Fitting an antibody Fv to a class D sortase

A surface that mixes aromatic rings, aliphatic side chains, exposed backbone and scattered charges poses a chemical problem: a binder must cover the nonpolar parts without leaving buried polar groups unpaired. The site considered here, on a class D sortase from an unclassified Ruminococcus, was such a surface, built from loops, strands and short stretches of helix. All structures and effects below came from prediction rather than measurement, and real binding may differ.

Target: MGSLFFSNTEKNFSEKYNNIFVPVNEETKPVENKETIKLSEIEFPSYGDQFGELIIEDCQINTKLFFGDNDIALNNGVGLYNGSAIPGYGKTILIGGHNNTYFNGLKYAQTGQQILIRTSYGNYKYEITDVQIKNYNDKSAYDLAADKENLILYTCYPFDELGLTPKRCFVYAKPLSSNIQIDKTK

Starting Fv: VH: EVKLVESGGGLVQPGGSRKLSCAASGFTFDDYMMAWVRQAPGKGPEWVAFIFNFIIVGYYADTVTGRFTISRENAKNTLYLEMSSLRSEDTAMYYCARAEHDFDGGITFDYWGQGTSVTVSS VL: DVVMTQTPLSLPVSLGDQASISCRSSQSLLNSWGGDLLHWYLQKPGQSPKLLIYKVSDRFSGVPDRFSGSGSGTDFTLKISRVEAEDLGVYFCSQSKNYPITFGGGTKLEIK

Predicted complex (target, then binder):
């Protein structure tokens, strides 16, 4: 059962969603009648499929963002932590990636740099506010129950060390703008 | 105290339908993924489905894909499993489970309800 | 699917004995973050399963320290240093490294 599901995931996203992404150079805008989408109307991919793209130009990062953080997803990009919120939901978004591949560029992360997340339902911009090094099991690194949208990226630390390490680099960011609001009402 | 209470089981004929419910209390329901896990008599547990807490999307074992639908109503603290085209091999105790994902870990089922029995028999 | 094989199927003990339960997986459970995604559950008679140990060796809240887990890759062991009456039941291992999540068939810990 499970092996076929995971082996086909990334091809299907590229063909299915290629035409619905907002162009990278298009700024998110306030609109007079701000566009909204109900959470129930968002078409999510299967677990482990590509959900969007994550771009941090100042860190030379332009990578696929997967719906889930399993090994298949992280071998092909970066992934939403299981139980993380999505961009626009108004809670914590937690995204992981490997320090020697897709999140290697986080070694250049600094306060004030911008993060763009493109999804099938909208584009979201964030601004980096802090970078911290913490143990892998330090639960104070994030709060999934936070009632205010915040973005956290994480990867192994140090960045260029081979093998598994007990430290993680956490990059914290606040929302700047978006072109689609999520309506969480029924 | 975390509490999960399943209901809706019973005897059903092959090809029939059932809707299971799970009432949750003692925790903030929409902060957690939820799952259904079933256990046939004398067998180990079998994961059936899980559903994310915020994006309301369900994922299924192959054995039930296309026949079962997991859903949740966060405002009511309730998890559901709609079962259709039931087969004798679906006979089991069905447990509602709270799913937890540690930072570097996979999915664990840290609290389980007492279960509701579904028997598929002609 | 990852097949989880437990031995023994039944483990009769006297109270106060040490008990040891084996779990083998058909594939490595080591994930790319460095943890083995192997978990243990206990199902006491007439009850639902309860989480006992996660990620090989981490005890869930309220689990006594007489329970310990070890192993890596494909071979894992649960030990109980001194069995008490409340420890009787069926022990299941589970993996969450690969989709679908799978469980072992169980090891019944029972009094001689």
């Amino acid at each position: 059962m499970g092996s076929l599901f995971f082996s086909n995931t990334e091809k299907n996203f590229s063909e299915k969603y290629n035409n619905i992404f907002v162009p990278v150079n298009e700024e998110t805008k306030p609109v007079e009648n701000k566009e909204t989408i109900k959470l129930s109307e968002i078409e999510f991919p299967s677990y482990g499929d590509q959900f969007g793209e994550l771009i941090i130009e100042d860190c030379q990062i332009n990578t696929k963002l997967f719906f889930g953080d399993n090994d298949i997803a992280l071998n092909n990009g970066v992934g939403l932590y299981n139980g993380s919120a999505i961009p626009g939901y108004g809670k914590t978004i937690l995204i992981g990636g490997h320090n020697n591949t897709y999140f290697n560029g986080l070694k250049y992360a600094q306060t004030g740099q911008q993060i763009l997340i493109r999804t099938s339902y909208g584009n979201y911009k964030y601004e980096i506010t802090d970078v911290q090094i913490k143990n892998y099991n330090d639960k104070s690194a994030y709060d999934l129950a936070a009632d205010k949208e915040n973005l956290i990226l994480y990867t192994c630390y140090p960045f260029d060390e081979l093998g598994l390490t007990p430290k993680r680099c956490f990059v914290y960011a606040k929302p700047l703008s978006s072109n689609i609001q999520i309506d969480k009402t029924k | 105290e975390v509490k999960l209470v399943e209901s809706g089981g019973g005897l059903v004929q092959p090809g029939g339908s059932r809707k299971l419910s799970c009432a949750a209390s003692g925790f903030t329901f929409d902060d957690y993924m939820m799952a259904w896990v079933r256990q046939a008599p004398g067998k180990g547990p079998e994961w059936v489905a899980f559903i994310f807490n915020f994006i309301i999307v369900g994922y299924y074992a192959d054995t039930v894909t296309g026949r079962f639908t997991i859903s949740r109503e966060n405002a009511k603290n309730t998890l559901y499993l709609e079962m259709s085209s039931l087969r004798s091999e679906d006979t089991a105790m069905y447990y509602c489970a709270r799913a937890e994902h540690d930072f570097d870990g996979g999915i664990t089922f840290d609290y389980w309800g007492q279960g509701t029995s579904v028997t598929v028999s002609s | 699917d990852v097949v989880m094989t437990q031995t023994p199927l039944s483990l009769p003990v006297s109270l106060g004995d040490q008990a040891s339960i084996s779990c083998r997986s058909s594939q490595s459970l080591l994930n790319s973050w460095g943890g083995d995604l192997l978990h243990w559950y206990l199902q006491k008679p007439g009850q639902s399963p309860k989480l006992l140990i996660y990620k090989v060796s981490d005890r869930f809240s309220g689990v006594p320290d007489r329970f310990s887990g070890s192993g890596s890759g494909t071979d894992f062991t649960l030990k109980i240093s001194r069995v008490e009456a409340e420890d009787l039941g069926v022990y299941f291992c589970s993996q969450s490294k690969n989709y679908p999540i799978t469980f072992g068939g169980g090891t019944k810990l029972e009094i001689k």

Numbering runs sequentially along each chain. Antibody residues carry the prefix VH or VL, and residues without one belong to the sortase. Each candidate was compared with the parent sequence, the best design up to that point.

1. The substitution VL Y99P replaced a CDR-L3 tyrosine that rested against F5, near the target's N-terminus. Predicted binding was essentially unchanged, and the parent was kept. Proline only grazed N70, which suggested that the contact with F5 had contributed little.

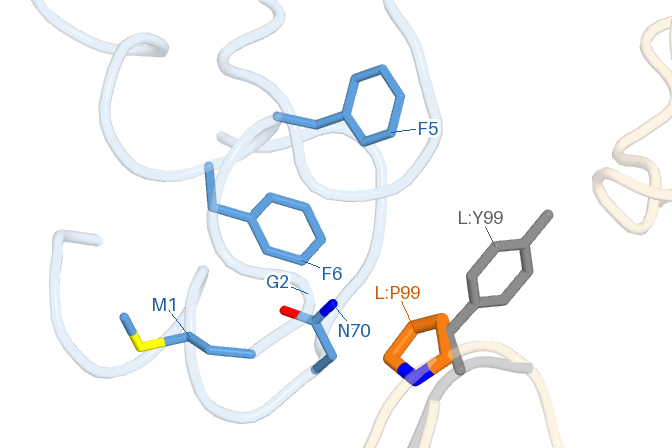
VL Y99P near target F5, F6 and N70, with the old side chain gray, the new one orange and target residues blue. In every panel, a dashed line is a polar contact in that particular model; the description keeps to bonds found in a majority of the models.

2. VH F103L altered a CDR-H3 phenylalanine lodged among Y81, L94, Y142, Y154 and F170. Predicted binding was stronger, and this candidate became the parent sequence. Leucine retained all four aromatic neighbors, though not L94 in this model, and its backbone formed a hydrogen bond to Y154. A smaller, more flexible hydrophobic side chain may have let the loop settle where that bond could form.

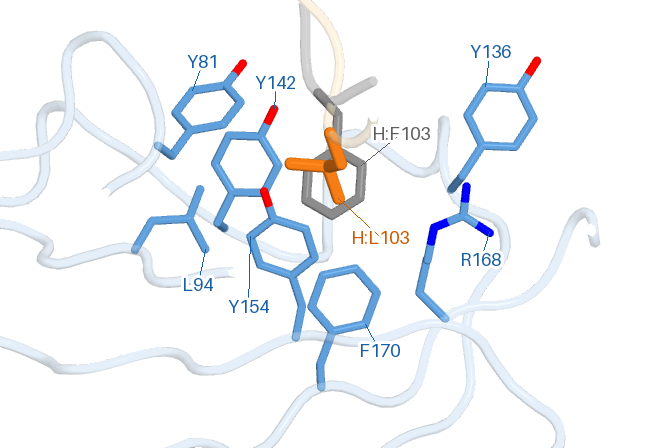
VH F103L among target Y81, L94, Y142, Y154 and F170.

3. VL F60A removed a ring from CDR-L2 that had no consistent contact with the target. The predicted effect was neutral, and the substitution was not adopted. Alanine made no contact either. Elsewhere, VH Y59 gained a hydrogen bond to the backbone of Y47, without evident benefit.

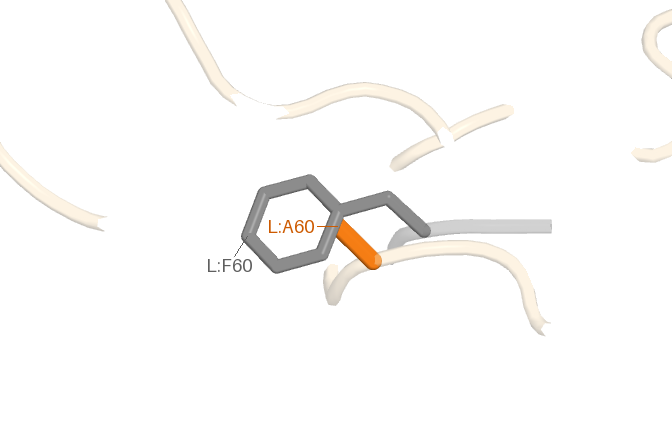
VL F60A, with no target residue close enough to draw.

4. In CDR-H1, VH D31V replaced an aspartate that only brushed the loop residues L144 and A145. The substitution was predicted to stabilize the complex and was carried forward. Valine packed against both residues. Their nonpolar side chains offer a carboxylate nothing in exchange for the water it must shed, so a small hydrocarbon was probably the better match.

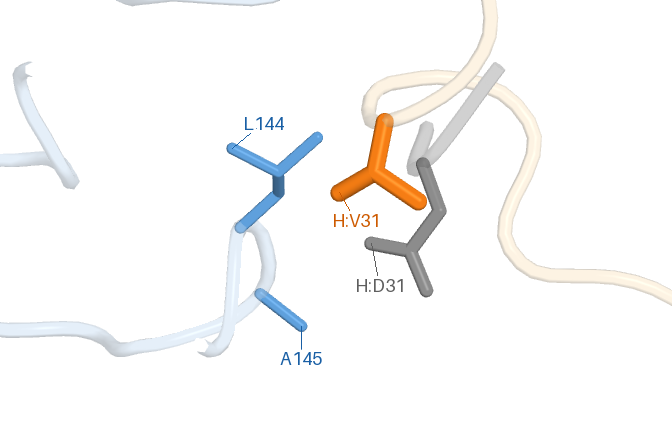
VH D31V beside target L144 and A145.

5. VH D30S changed the adjacent aspartate, which had no steady partner on the sortase. This was predicted to be harmless but no improvement, so the parent stood. Serine also stayed clear of the target. Removing a charge from this loop apparently helped only where the replacement had a surface to pack against.

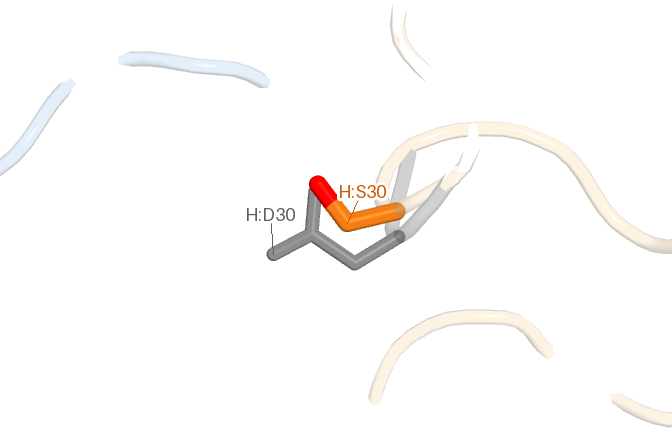
VH D30S, with no target residue within drawing range.

6. VH L103P replaced the leucine that touched Y81, Y142, Y154 and F170 and bonded to Y154 through its backbone. Predicted binding was weaker, and leucine was retained. Proline packed against Y154 alone, and the hydrogen bond disappeared. Its ring reaches less far, restricts the backbone and leaves no amide hydrogen to donate, any of which could have spoiled the fit.

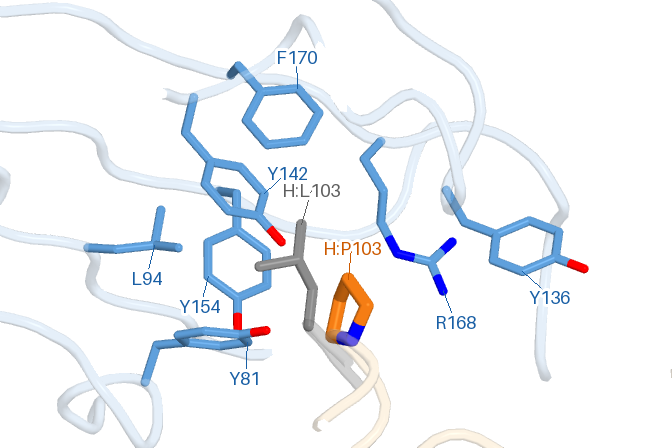
VH L103P amid target Y81, Y142, Y154 and F170.

7. VH I107D put a charge in place of a CDR-H3 isoleucine that lay in marginal contact with N82. By the model, this candidate was more likely to bind, and it became the parent sequence. Aspartate touched N82 just as lightly, so its own contacts did not explain the gain. VH H101 newly packed against D69, hinting at an indirect adjustment of the loop.

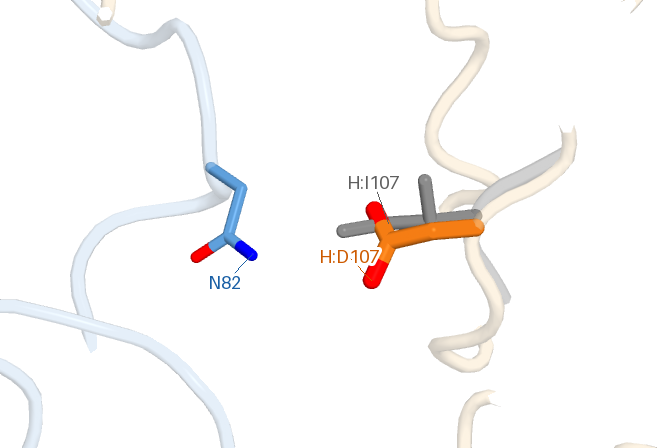
VH I107D next to target N82.

8. VH F52Y added a hydroxyl to a CDR-H2 ring that lay against Y47 and N82. The predicted stability of the complex stayed about level, and phenylalanine remained. Tyrosine kept Y47 and exchanged N82 for F67. Either ring seemed to suit this aromatic patch, and the hydroxyl found no hydrogen-bonding partner on the target.

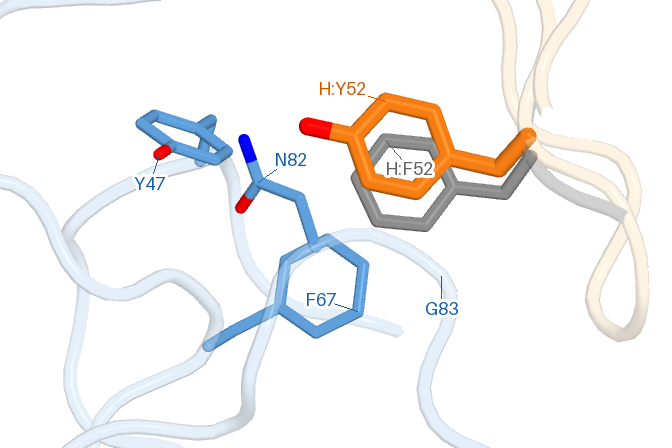
VH F52Y with target Y47, F67, N82 and G83.

9. VH A99I enlarged a residue at the base of CDR-H3 that did not reliably touch the sortase. The predicted effect was negligible, and the candidate was set aside. Isoleucine did not reach the target either. A hydrogen bond that VL Y99 made to N82 in the parent was lost, at no apparent cost.

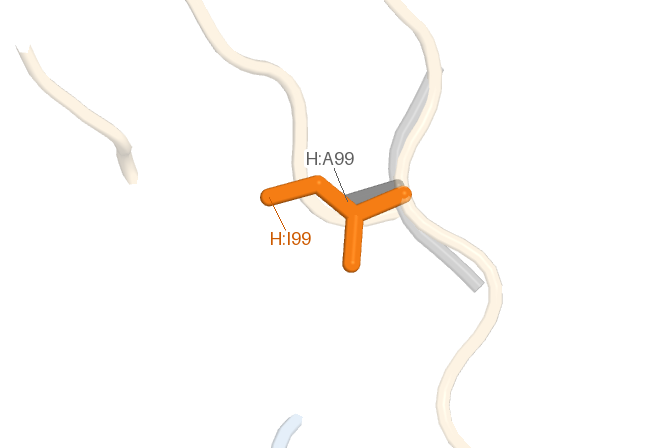
VH A99I, with no target residue near enough to show.

10. VH N53E replaced a CDR-H2 asparagine that packed against G83 and hydrogen-bonded to its backbone. The substitution was predicted to be harmful and was rejected. Glutamate still touched G83 but lost the bond. An amide can donate a hydrogen to a backbone carbonyl, whereas the longer, charged glutamate cannot, which plausibly accounted for the result.

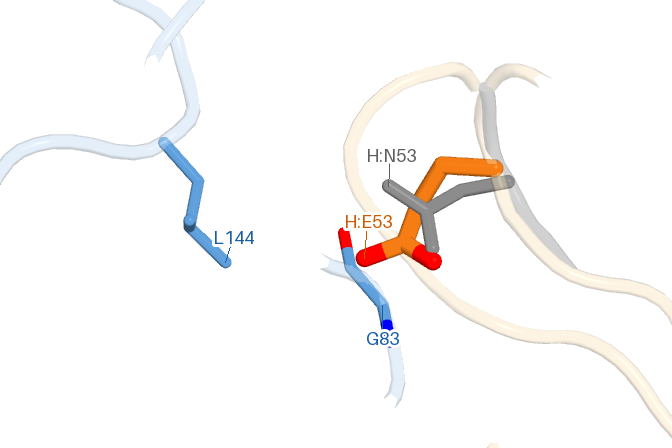
VH N53E near target G83 and L144.

11. VH F54N exchanged the next residue, a phenylalanine that lay across S84, A85, Y89 and K91 and made a backbone hydrogen bond to Y89. This was predicted to destabilize the complex, so the parent was kept. Asparagine made only a hydrogen bond to the backbone of S84. Nearby, VH I55 left F44 and I86 for L39, VH I56 met F44 and F67, and VH L103 lost a contact with L94 that the parent had shown. The ring probably both covered the target loop and held CDR-H2 in register, roles that a small polar group could not fill.

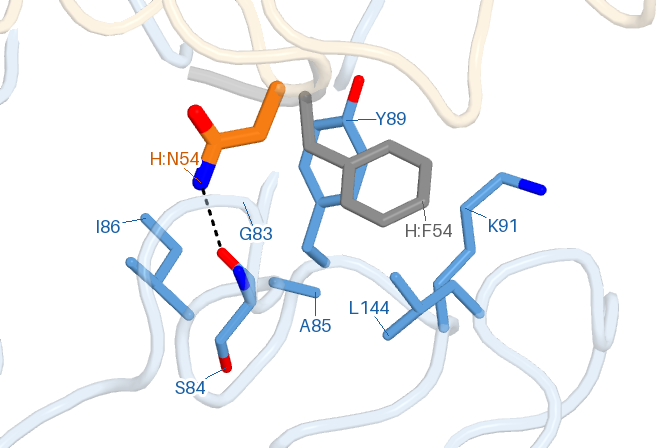
VH F54N against target S84, A85, Y89 and K91.

12. VH I56D introduced a carboxylate at a CDR-H2 position that had no stable target contact in the parent. Predicted binding was neither stronger nor weaker, and the substitution was dropped. Aspartate likewise made no contact, although VH V57 picked up F67. Tolerance of so different a side chain suggested a position exposed to solvent.

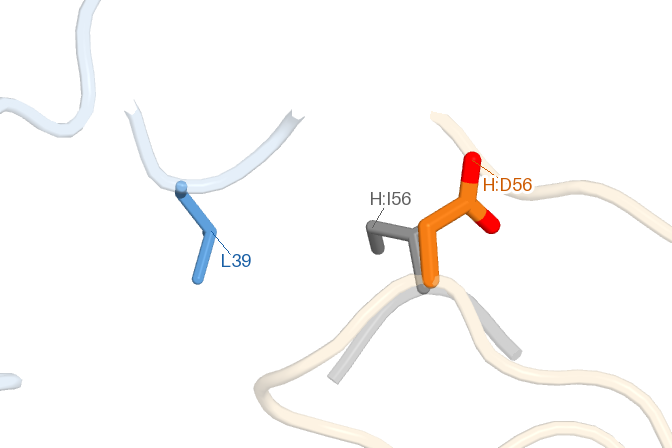
VH I56D in the vicinity of target L39.

13. VL F60A was tested again on the updated parent, in which the phenylalanine still lay away from the target. The predicted effect was again neutral, and the parent stayed in place. Alanine found no partner, consistent with a position outside the interface.

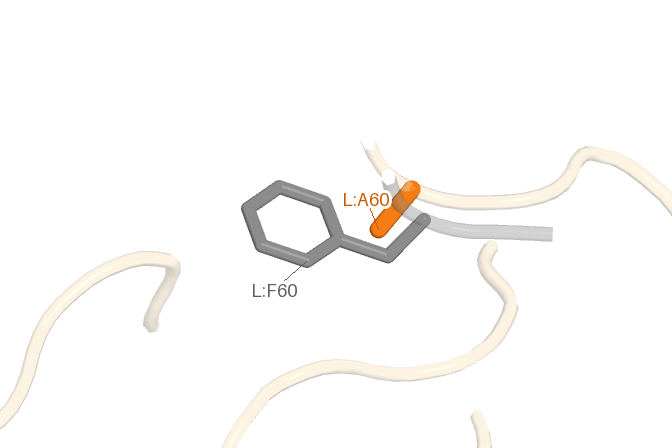
VL F60A, again with no target residue close enough to draw.

14. VL Y99F removed the hydroxyl from a tyrosine that, in this parent, packed against Y47 and hydrogen-bonded to N82. By the model, the candidate was about as likely to bind as before, and it was not retained. Phenylalanine held neither contact, and VH L103 lost L94. These interactions therefore seemed dispensable.

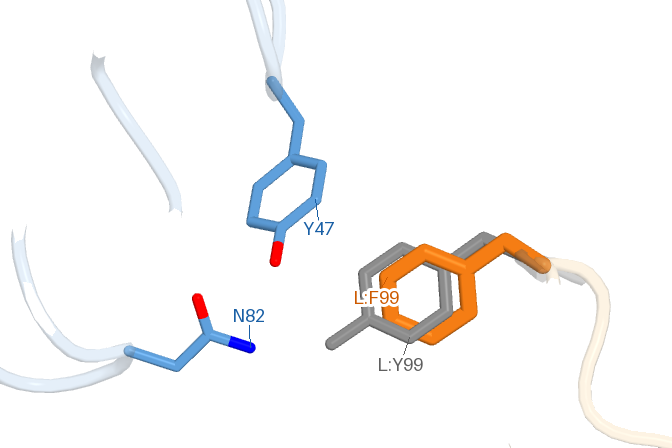
VL Y99F near target Y47 and N82.

15. VL Y99R placed a long, positively charged side chain at the same position, where tyrosine met Y47 and N82. Predicted binding hardly moved, so tyrosine stayed. Arginine packed against Y47 without bonding to N82, and VH L103 again lost L94. With proline, phenylalanine and arginine all tolerated, this position appeared to contribute little.

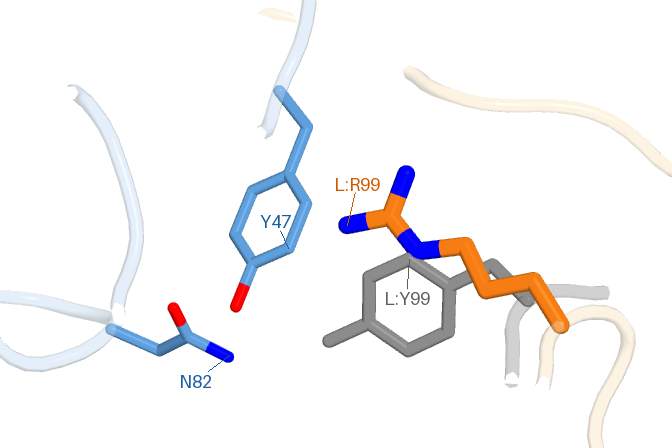
VL Y99R beside target Y47 and N82.

16. VH I56V shortened by one carbon the CDR-H2 isoleucine that had no lasting contact with the sortase. The substitution was predicted to be harmless, with no advantage, and the parent was kept. Valine also remained off the target, in keeping with the aspartate result.

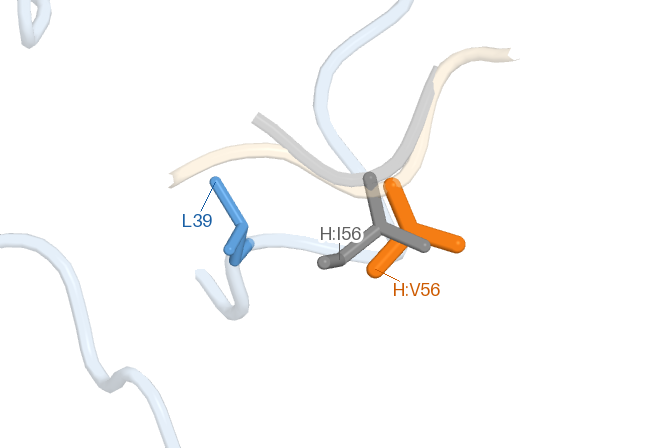
VH I56V in the vicinity of target L39.

The best design was candidate 7, which carried VH D31V/F103L/I107D. Its predicted binding was far stronger than that of the starting Fv, and its interface was modelled with confidence.

Final Fv: VH: EVKLVESGGGLVQPGGSRKLSCAASGFTFDVYMMAWVRQAPGKGPEWVAFIFNFIIVGYYADTVTGRFTISRENAKNTLYLEMSSLRSEDTAMYYCARAEHDLDGGDTFDYWGQGTSVTVSS VL: DVVMTQTPLSLPVSLGDQASISCRSSQSLLNSWGGDLLHWYLQKPGQSPKLLIYKVSDRFSGVPDRFSGSGSGTDFTLKISRVEAEDLGVYFCSQSKNYPITFGGGTKLEIK

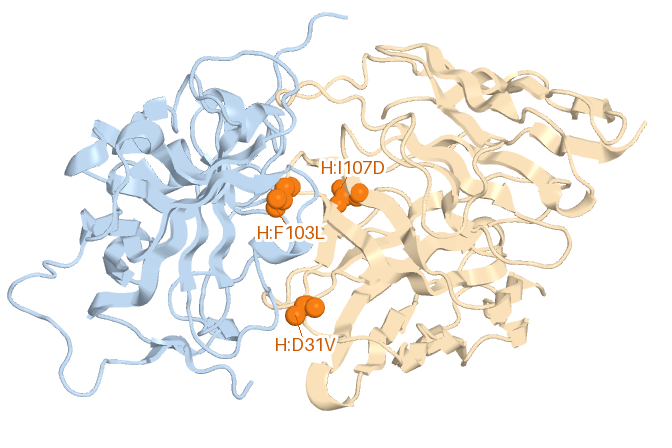
The final complex, with the target pale blue, the binder pale orange and the side chains that differ from the start as orange spheres.

For this target, the predictions favored hydrophobic side chains matched to each patch. Leucine was preferred at VH 103, in the pocket lined by Y81, L94, Y142, Y154 and F170, with its backbone bonded to Y154. Valine suited VH 31, against L144 and A145. Along the loop from G83 to K91, the favored pair was asparagine at VH 53 and a large nonpolar ring at VH 54. Either phenylalanine or tyrosine served at VH 52, and aspartate was preferred to isoleucine at VH 107 for reasons that remained unclear.

Other contacts supported the modelled interface but were never tested by substitution. VL W33 packed against L74, H98 and residues Y154 to C156, VH I55 and VH V57 covered F44, VH H101 bonded to D69 and Y81, and VL S32 bonded to D71 and H98. Salt bridges joined VH E100 to K139, VH D104 to R168 and VL K97 to D71.

The predictions argued against proline at VH 103, glutamate at VH 53, a small polar residue at VH 54 and a carboxylate facing L144 and A145. The substitutions tried at VH 30, VH 56, VH 99, VL 60 and VL 99 made little predicted difference.